Researcher: Which surface does the binder cover? The target is a transposase IS200-like domain-containing protein from a Verrucomicrobiota bacterium.

Target sequence: MYQRFNRRRPAEGVFVCRGQSTIVFVTACSRKRKPVLDNPIFHAALIDSWREASSWLVGFYLIMPDHVHLFCAPSDESHEIETWVTFWKRCLRRRLKTAEQLFQAHSFHHRLRQNESYSEKWNYVRMNPVRAGLVTDPDEWPYQGALNELDW

Starting minibinder: NEELEKELEELLKEFRQFLKFAFEYMKDLIEVIKDSEDDESRETAREFLKEEIRAFIKNTKKYKKEIEEIKKKIKQ

Predicted structure:
């Protein structure tokens, strides 16, 4: 019996470190900022790669043509975030059947501070396709979603 | 007129939230530029910051125009 991570509730699979937020905002940029990520094949492979890389749970995410934004939090048996990022990038290359490095070697990480709201920051981030002129309504952008509920 | 005043209040709240989070995101990018250990990441963060500043200016002008249009309707 298989059940996908995107059906897990935050209280069941997300822990918060005492005195610090455990939600991290990650940005992974394509090599040379090539605008090649906003397509259905990449989208499906990325989701499957994140489901395989279960030491962190992905919440809201957004795929832009040349970079990916995601919010993530450690699971019960989490590893260091860089190890987790390296792992899902490798899973993604395998699923796309390519040896080519799609992403720049390092990603941007920002741990949300206690005075920062996850839902409000997502509401800002989700407007990026509108600000970029790709769509007029953020809900029209197909390359976005939520895999797990992180705000408990 | 009451409906227009409610619309203005909601737009002003939206504008304030936009300003808050745009500024926070620009600050986060500045921290990446300062703390980055490699040239590629630093250069990419600088490019993102420039793009974010341009978007900030464009959207601020859009909000100001919309606010002024509603204010004109209220005065009529």
């Amino acid at each position: 019996m298989y059940q996908r991570f995107n059906r897990r509730r935050p209280a069941e699979g997300v822990f918060v470190c005492r005195g610090q937020s455990t939600i991290v905002f990650v940005t992974a940029c394509s090599r040379k900022r090539k605008p090649v990520l906003d397509n259905p094949i990449f989208h499906a492979a990325l989701i499957d790669s994140w489901r395989e890389a279960s030491s962190w749970l992905v919440g809201f995410y957004l795929i832009m043509p040349d970079h990916v934004h995601l919010f993530c939090a450690p699971s019960d048996e989490s590893h260091e975030i860089e190890t987790w990022v390296t792992f899902w990038k490798r899973c993604l290359r395998r699923r796309l059947k390519t040896a080519e490095q799609l992403f720049q070697a390092h990603s941007f990480h920002h741990r949300l501070r206690q005075n920062e709201s996850y839902s409000e920051k997502w509401n800002y981030v989700r407007m990026n396709p509108v600000r970029a002129g790709l769509v007029t309504d953020p809900d029209e952008w197909p390359y976005q979603g939520a895999l797990n509920e992180l705000d408990w | 007129n009451e409906e227009l005043e409610k619309e203005l209040e909601e737009l002003l709240k939206e504008f304030r939230q936009f300003l808050k989070f745009a500024f926070e995101y620009m600050k986060d990018l500045i921290e990446v530029i300062k703390d980055s250990e490699d040239d590629e990441s630093r250069e990419t963060a600088r490019e993102f910051l420039k793009e974010e500043i341009r978007a900030f200016i464009k959207n601020t002008k859009k909000y100001k125009k919309e606010i002024e249009e509603i204010k004109k309707k209220i005065k009529q």

Modeller: The binder's first two helices lie across a target helix bearing Glu120, Lys121 and Tyr124, strands bearing Cys29 and Phe108, and loops bearing Arg33 and Gln104. Every structure and binding effect here is computed, not measured. Each candidate is compared with the reference, the best design so far, and all replacements are in the binder.

Researcher: Ala22 in the first helix rests against the target's Tyr124. What does A22D do?

Modeller: Predicted binding is far weaker, with no reliable placement of the binder. Burying a charge against that ring is probably costly.

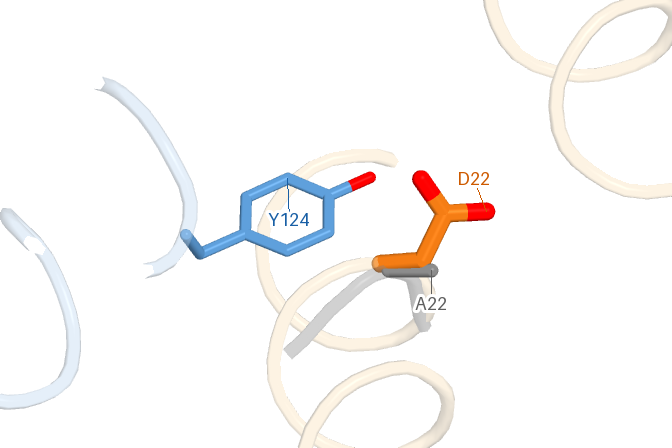
A22D beside target Tyr124, with the old side chain gray, the new one orange and target residues blue. Throughout, dashed lines are the polar contacts of just the one model drawn; some don't hold up in repeat predictions, and the text doesn't count them.

Researcher: And N59F, where the second helix's asparagine only grazes the target's Arg131?

Modeller: The modelled interaction gets much stronger, and this becomes the reference. Phe59 packs against Arg131, plausibly because a flat ring suits arginine's long chain and planar, charged tip.

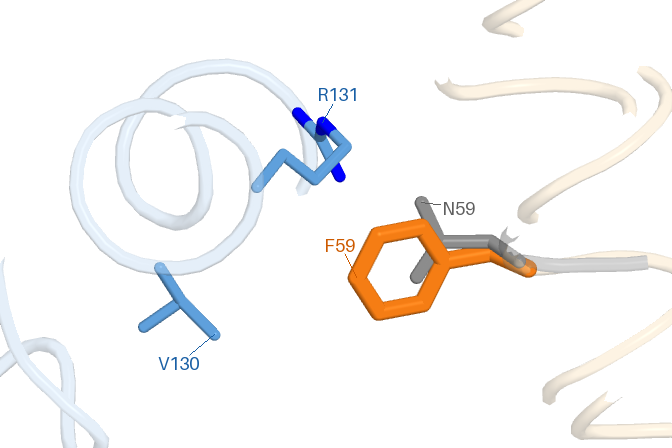
N59F with target Val130 and Arg131.

Researcher: Glu40, early in the second helix, lies against the target's Gln104. How does E40R fare?

Modeller: It is predicted to impair binding severely. The arginine contacts the target's His106 instead, and binder Ala45 leaves target Phe108. A positive charge may sit badly near the target's basic loop.

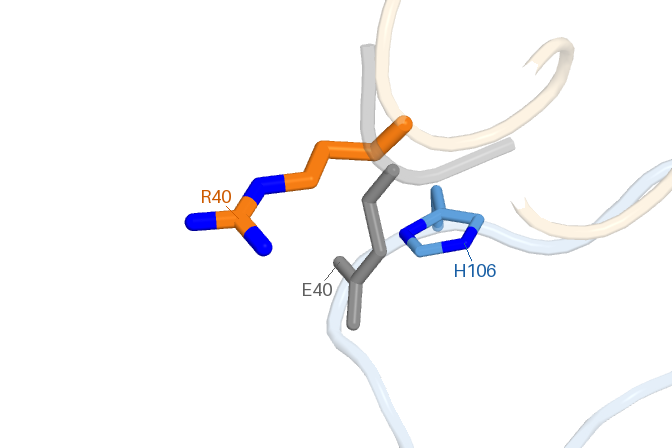
E40R with target His106.

Researcher: Next door, Ser41 brushes the target's Gln104, His106 and Phe108. What about S41N?

Modeller: Predicted binding is essentially unchanged, so serine stays. Asparagine packs against His106 and Phe108, but gains and losses elsewhere seem to cancel.

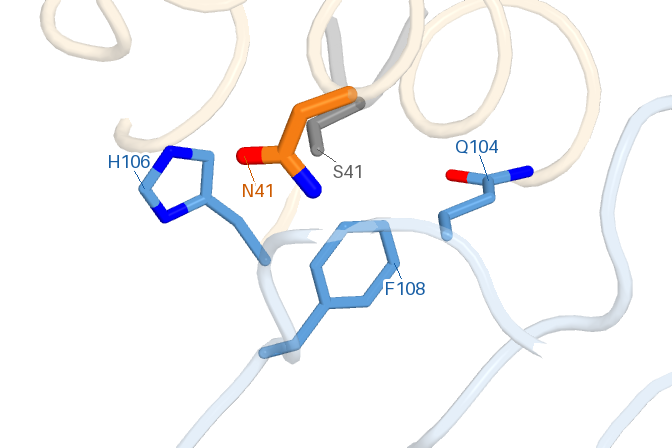
S41N with target Gln104, His106 and Phe108.

Researcher: What if E40Y puts a ring in place of the glutamate touching target Gln104?

Modeller: That is expected to reduce affinity sharply. Tyrosine packs on Gln104 and hydrogen-bonds to it, yet binder Thr44 and Ala45 lose packing on the target's strands. Added bulk or lost negative charge could be responsible.

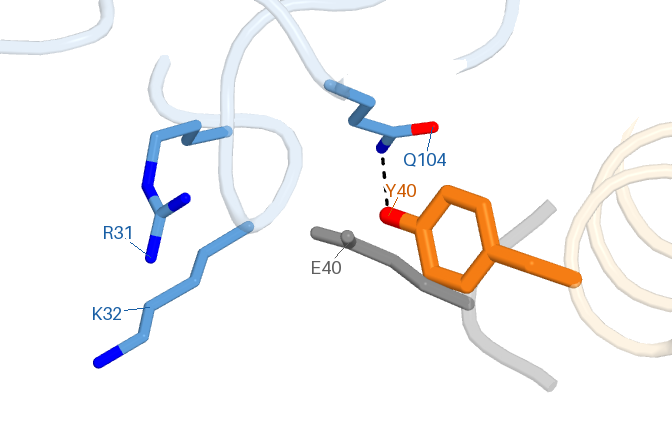
E40Y with target Arg31, Lys32 and Gln104.

Researcher: And E40F, at that same contact with Gln104?

Modeller: Predicted binding is much weaker, and no convincing complex emerges. All three replacements here are larger than glutamate and lack its charge, so the explanations cannot be separated. Glu40 stays.

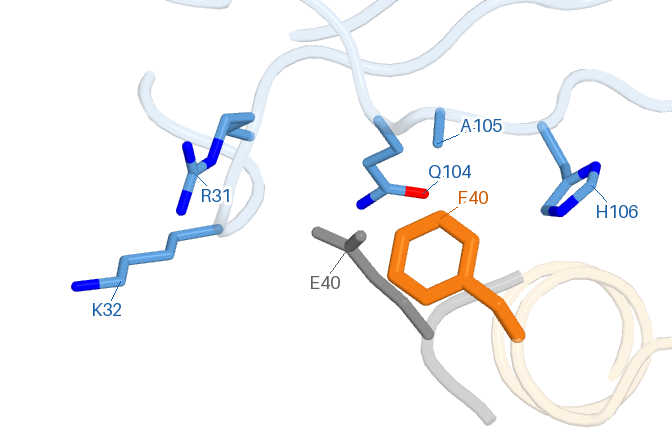
E40F with target Arg31, Lys32, Gln104, Ala105 and His106.

Researcher: Consider F18L, E31R, T44D and F48S together. Phe18 touches target Tyr124 and Arg131, while Glu31 has no stable partner in the reference. Thr44 packs on target Cys29 and Phe108 and hydrogen-bonds to Gln104. Phe48 covers target Cys29, Arg33, His67 and Phe108.

Modeller: The modelled interaction gets far weaker, leaving the binder's position uncertain. Removing two rings and putting a charge near Phe108 probably undermines hydrophobic packing, though no single replacement can be blamed.

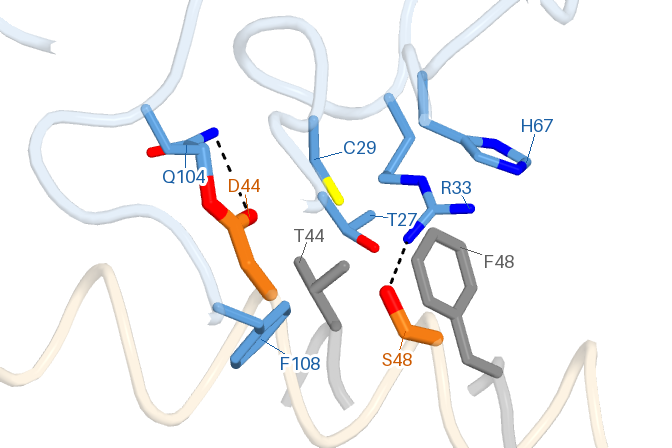
T44D and F48S with target Cys29, Arg33, His67, Gln104 and Phe108.

Researcher: Phe59 leans on the target's Arg131. What happens with F59I?

Modeller: Expected affinity falls, so phenylalanine is retained. Isoleucine still touches Arg131, but binder Phe21 loses target Lys121. A branched side chain presumably covers arginine less well than a ring.

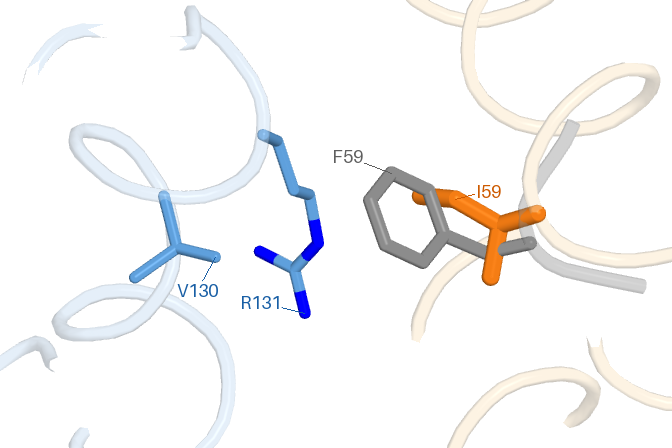
F59I with target Val130 and Arg131.

Researcher: How about D28T, T44V, E52F and F59R? Asp28 touches target His110 and forms salt bridges with Arg113 and Lys121. Thr44 contacts target Cys29, Phe108 and Gln104, Glu52 hydrogen-bonds to target Tyr124, and Phe59 rests on Arg131.

Modeller: Together they are predicted to impair binding greatly. The binder docks differently: Thr28 has no steady partner, Val44 moves to the target's Tyr124 helix, Phe52 meets target Phe108, and Arg59 pairs with target Glu82. The lost polar contacts may have helped fix the original orientation.

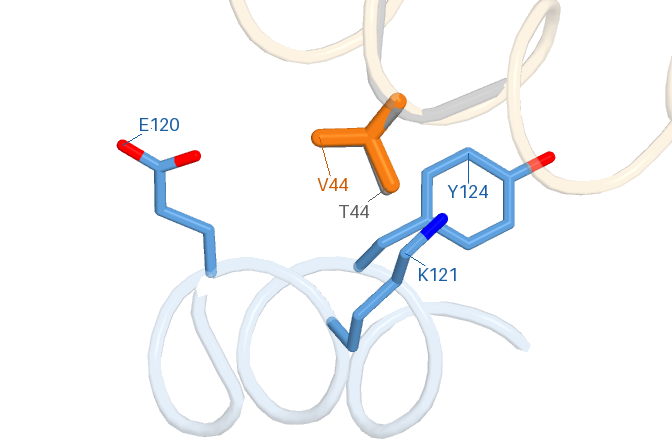
T44V with target Glu120, Lys121 and Tyr124.

Researcher: Glu51, in the second helix, forms a salt bridge with the target's Arg33. What does E51N do?

Modeller: Predicted binding is weaker, and glutamate stays. The shorter, neutral asparagine makes no lasting contact, suggesting that the charge pair contributes.

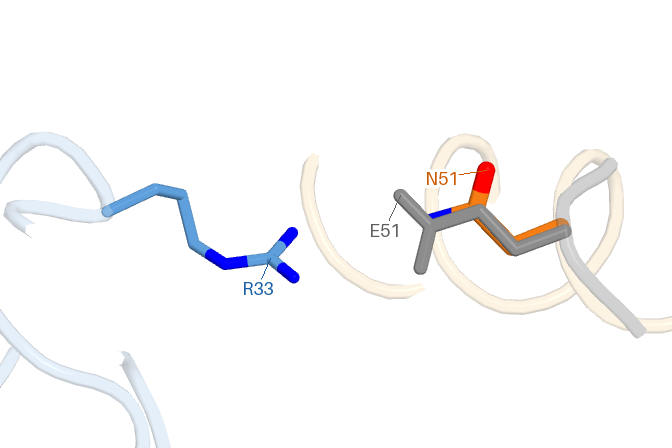
E51N with target Arg33.

Researcher: In the first helix, Phe21 packs against target Glu120, Lys121 and Tyr124. And F21Y?

Modeller: This is expected to enhance affinity, and it joins Phe59 in the reference. Tyrosine keeps that packing, reaches target Glu116, and hydrogen-bonds to target Glu120 and the Ser117 backbone. Its hydroxyl likely suits the polar rim around the ring.

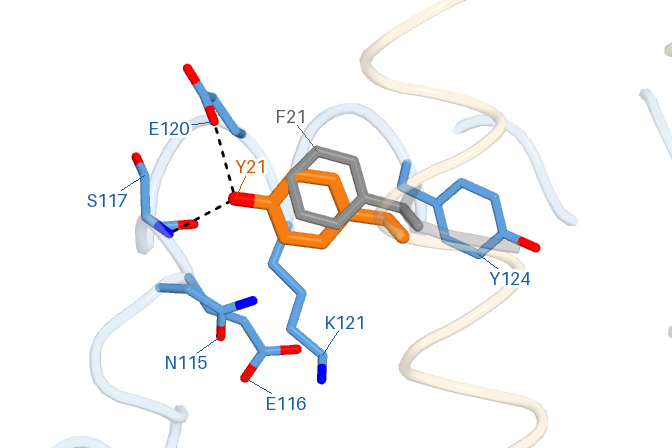
F21Y with target Glu116, Ser117, Glu120, Lys121 and Tyr124.

Researcher: Take Q17L, Y25M, D28E and D38S. Gln17 packs on and hydrogen-bonds to target Glu120, and Tyr25 touches target Phe25. Asp28 meets target His110, Arg113 and Lys121, while Asp38, in the binder's loop, touches target His106.

Modeller: The modelled interaction gets stronger, and all four carry forward. Leu17 and Ser38 keep their predecessors' packing, and Met25 touches both target Phe25 and Tyr124. Glu28 hydrogen-bonds to His110 and keeps the Lys121 salt bridge, though it loses Arg113 and approaches the target's like-charged Glu116. Flexible methionine and longer glutamate may fit better, but the credit belongs to the group.

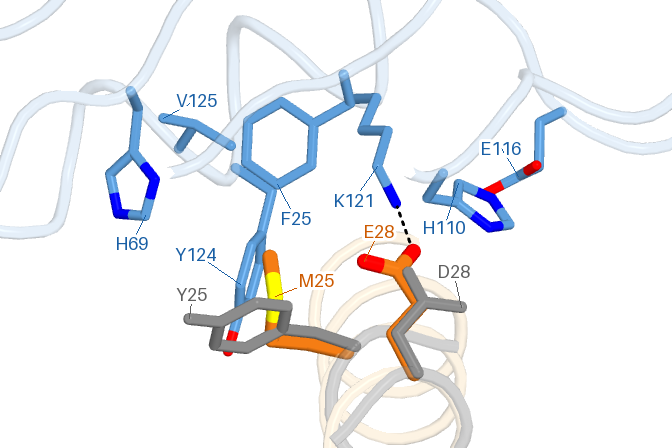
D28E and Y25M with target Phe25, His110, Glu116, Lys121 and Tyr124.

Researcher: What of F48L, given that Phe48 spans target Cys29, Arg33, His67 and Phe108?

Modeller: Expected affinity stays about level, and the reference keeps phenylalanine. Leucine retains only Arg33, which binder Thr44 now also touches. The contacts do not explain why losing so much packing costs so little.

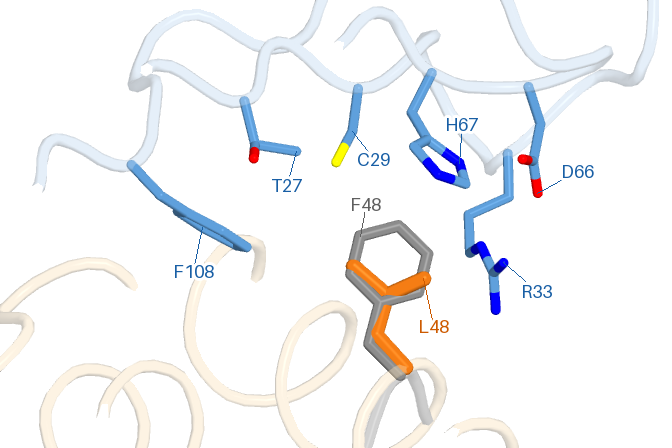
F48L with target Cys29, Arg33, His67 and Phe108.

Researcher: Now F18I, Y21H, V32I and F59Y. Phe18 packs on target Tyr124, and Tyr21 packs and hydrogen-bonds around target Glu120. Val32 touches target Phe108, and Phe59 covers target Val130 and Arg131.

Modeller: Predicted binding is far weaker. The binder shifts, with Ile18 scarcely reaching Tyr124 and His21 keeping only that partner. Ile32 still meets Phe108, while Tyr59 keeps Arg131 but loses Val130. A looser hold on the target helix is a plausible shared cause.

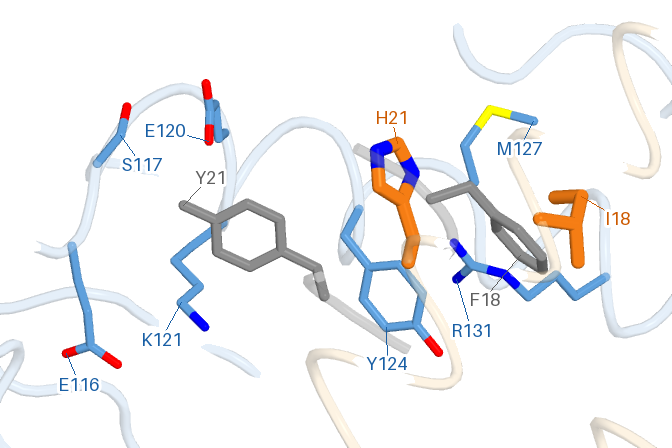
Y21H and F18I with target Ser117, Glu120, Lys121 and Tyr124.

Researcher: And L17Y, F18W, E52L and A55I? Leu17 touches target Glu120, Phe18 packs on target Tyr124, Glu52 hydrogen-bonds to it, and Ala55 touches target Arg131.

Modeller: The set is expected to reduce affinity greatly, and no dependable binding arrangement appears. Three larger side chains may crowd the target helix, and leucine cannot make Glu52's hydrogen bond. Their separate effects are unknown.

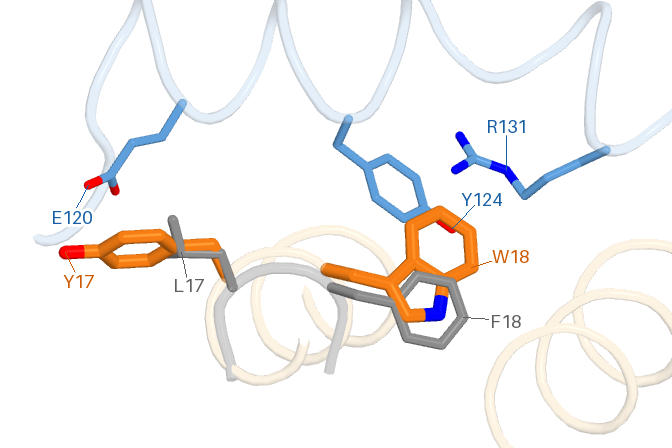
L17Y and F18W with target Glu120, Tyr124 and Arg131.

Researcher: What does T44D do alone? Thr44 packs on target Cys29 and Phe108 and hydrogen-bonds to Gln104.

Modeller: It is predicted to impair binding heavily. Aspartate merely packs on Gln104, and binder Glu47 loses its salt bridge with target Arg33. Threonine probably suits this partly nonpolar site because it offers both a methyl and a hydroxyl.

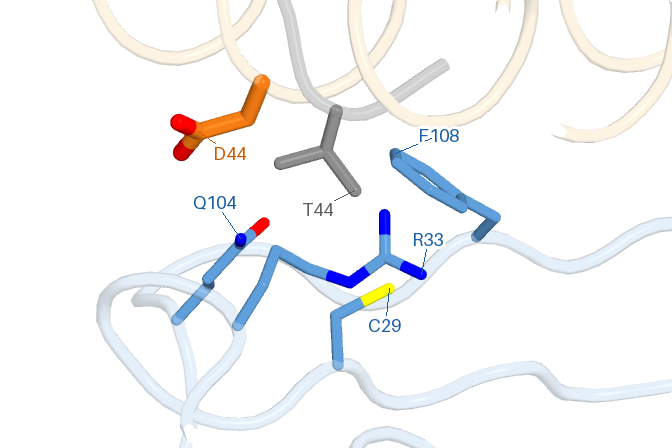
T44D with target Cys29, Arg33, Gln104 and Phe108.

Researcher: Which design is best overall?

Modeller: The one carrying Q17L, F21Y, Y25M, D28E, D38S and N59F. Its predicted binding is far stronger than the starting design's, and its interface is modelled with confidence.

Final sequence: NEELEKELEELLKEFRLFLKYAFEMMKELIEVIKDSESDESRETAREFLKEEIRAFIKFTKKYKKEIEEIKKKIKQ

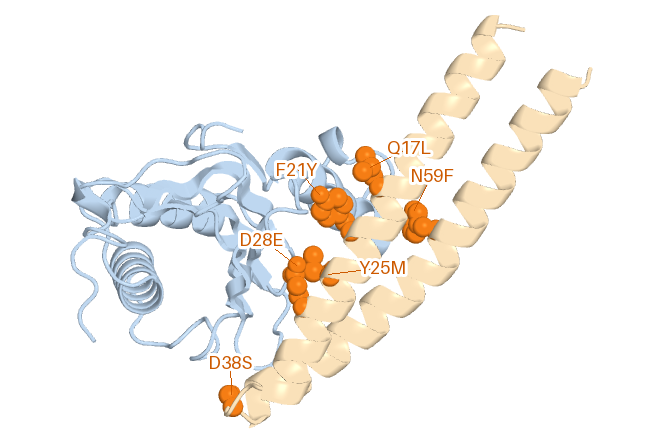
The final complex, with the target pale blue, the binder pale orange and side chains that differ from the start as orange spheres.

Researcher: What does this target want from a binder?

Modeller: The predictions favor aromatic packing along the target helix, with binder Phe59 on Arg131 and binder Tyr21 hydrogen-bonding around Glu120. Binder Phe18, Ala22, Met25 and Glu52 surround target Tyr124, although only Ala22 is tested alone. Near the target's strands and loops, they favor threonine at binder position 44, glutamate at 40, and glutamate at 51 to pair with target Arg33. Position 48 accepts phenylalanine or leucine, and 41 serine or asparagine. They argue against aspartate at 22 or 44, arginine or aromatic rings at 40, and giving up the charge at 51 or the ring at 59.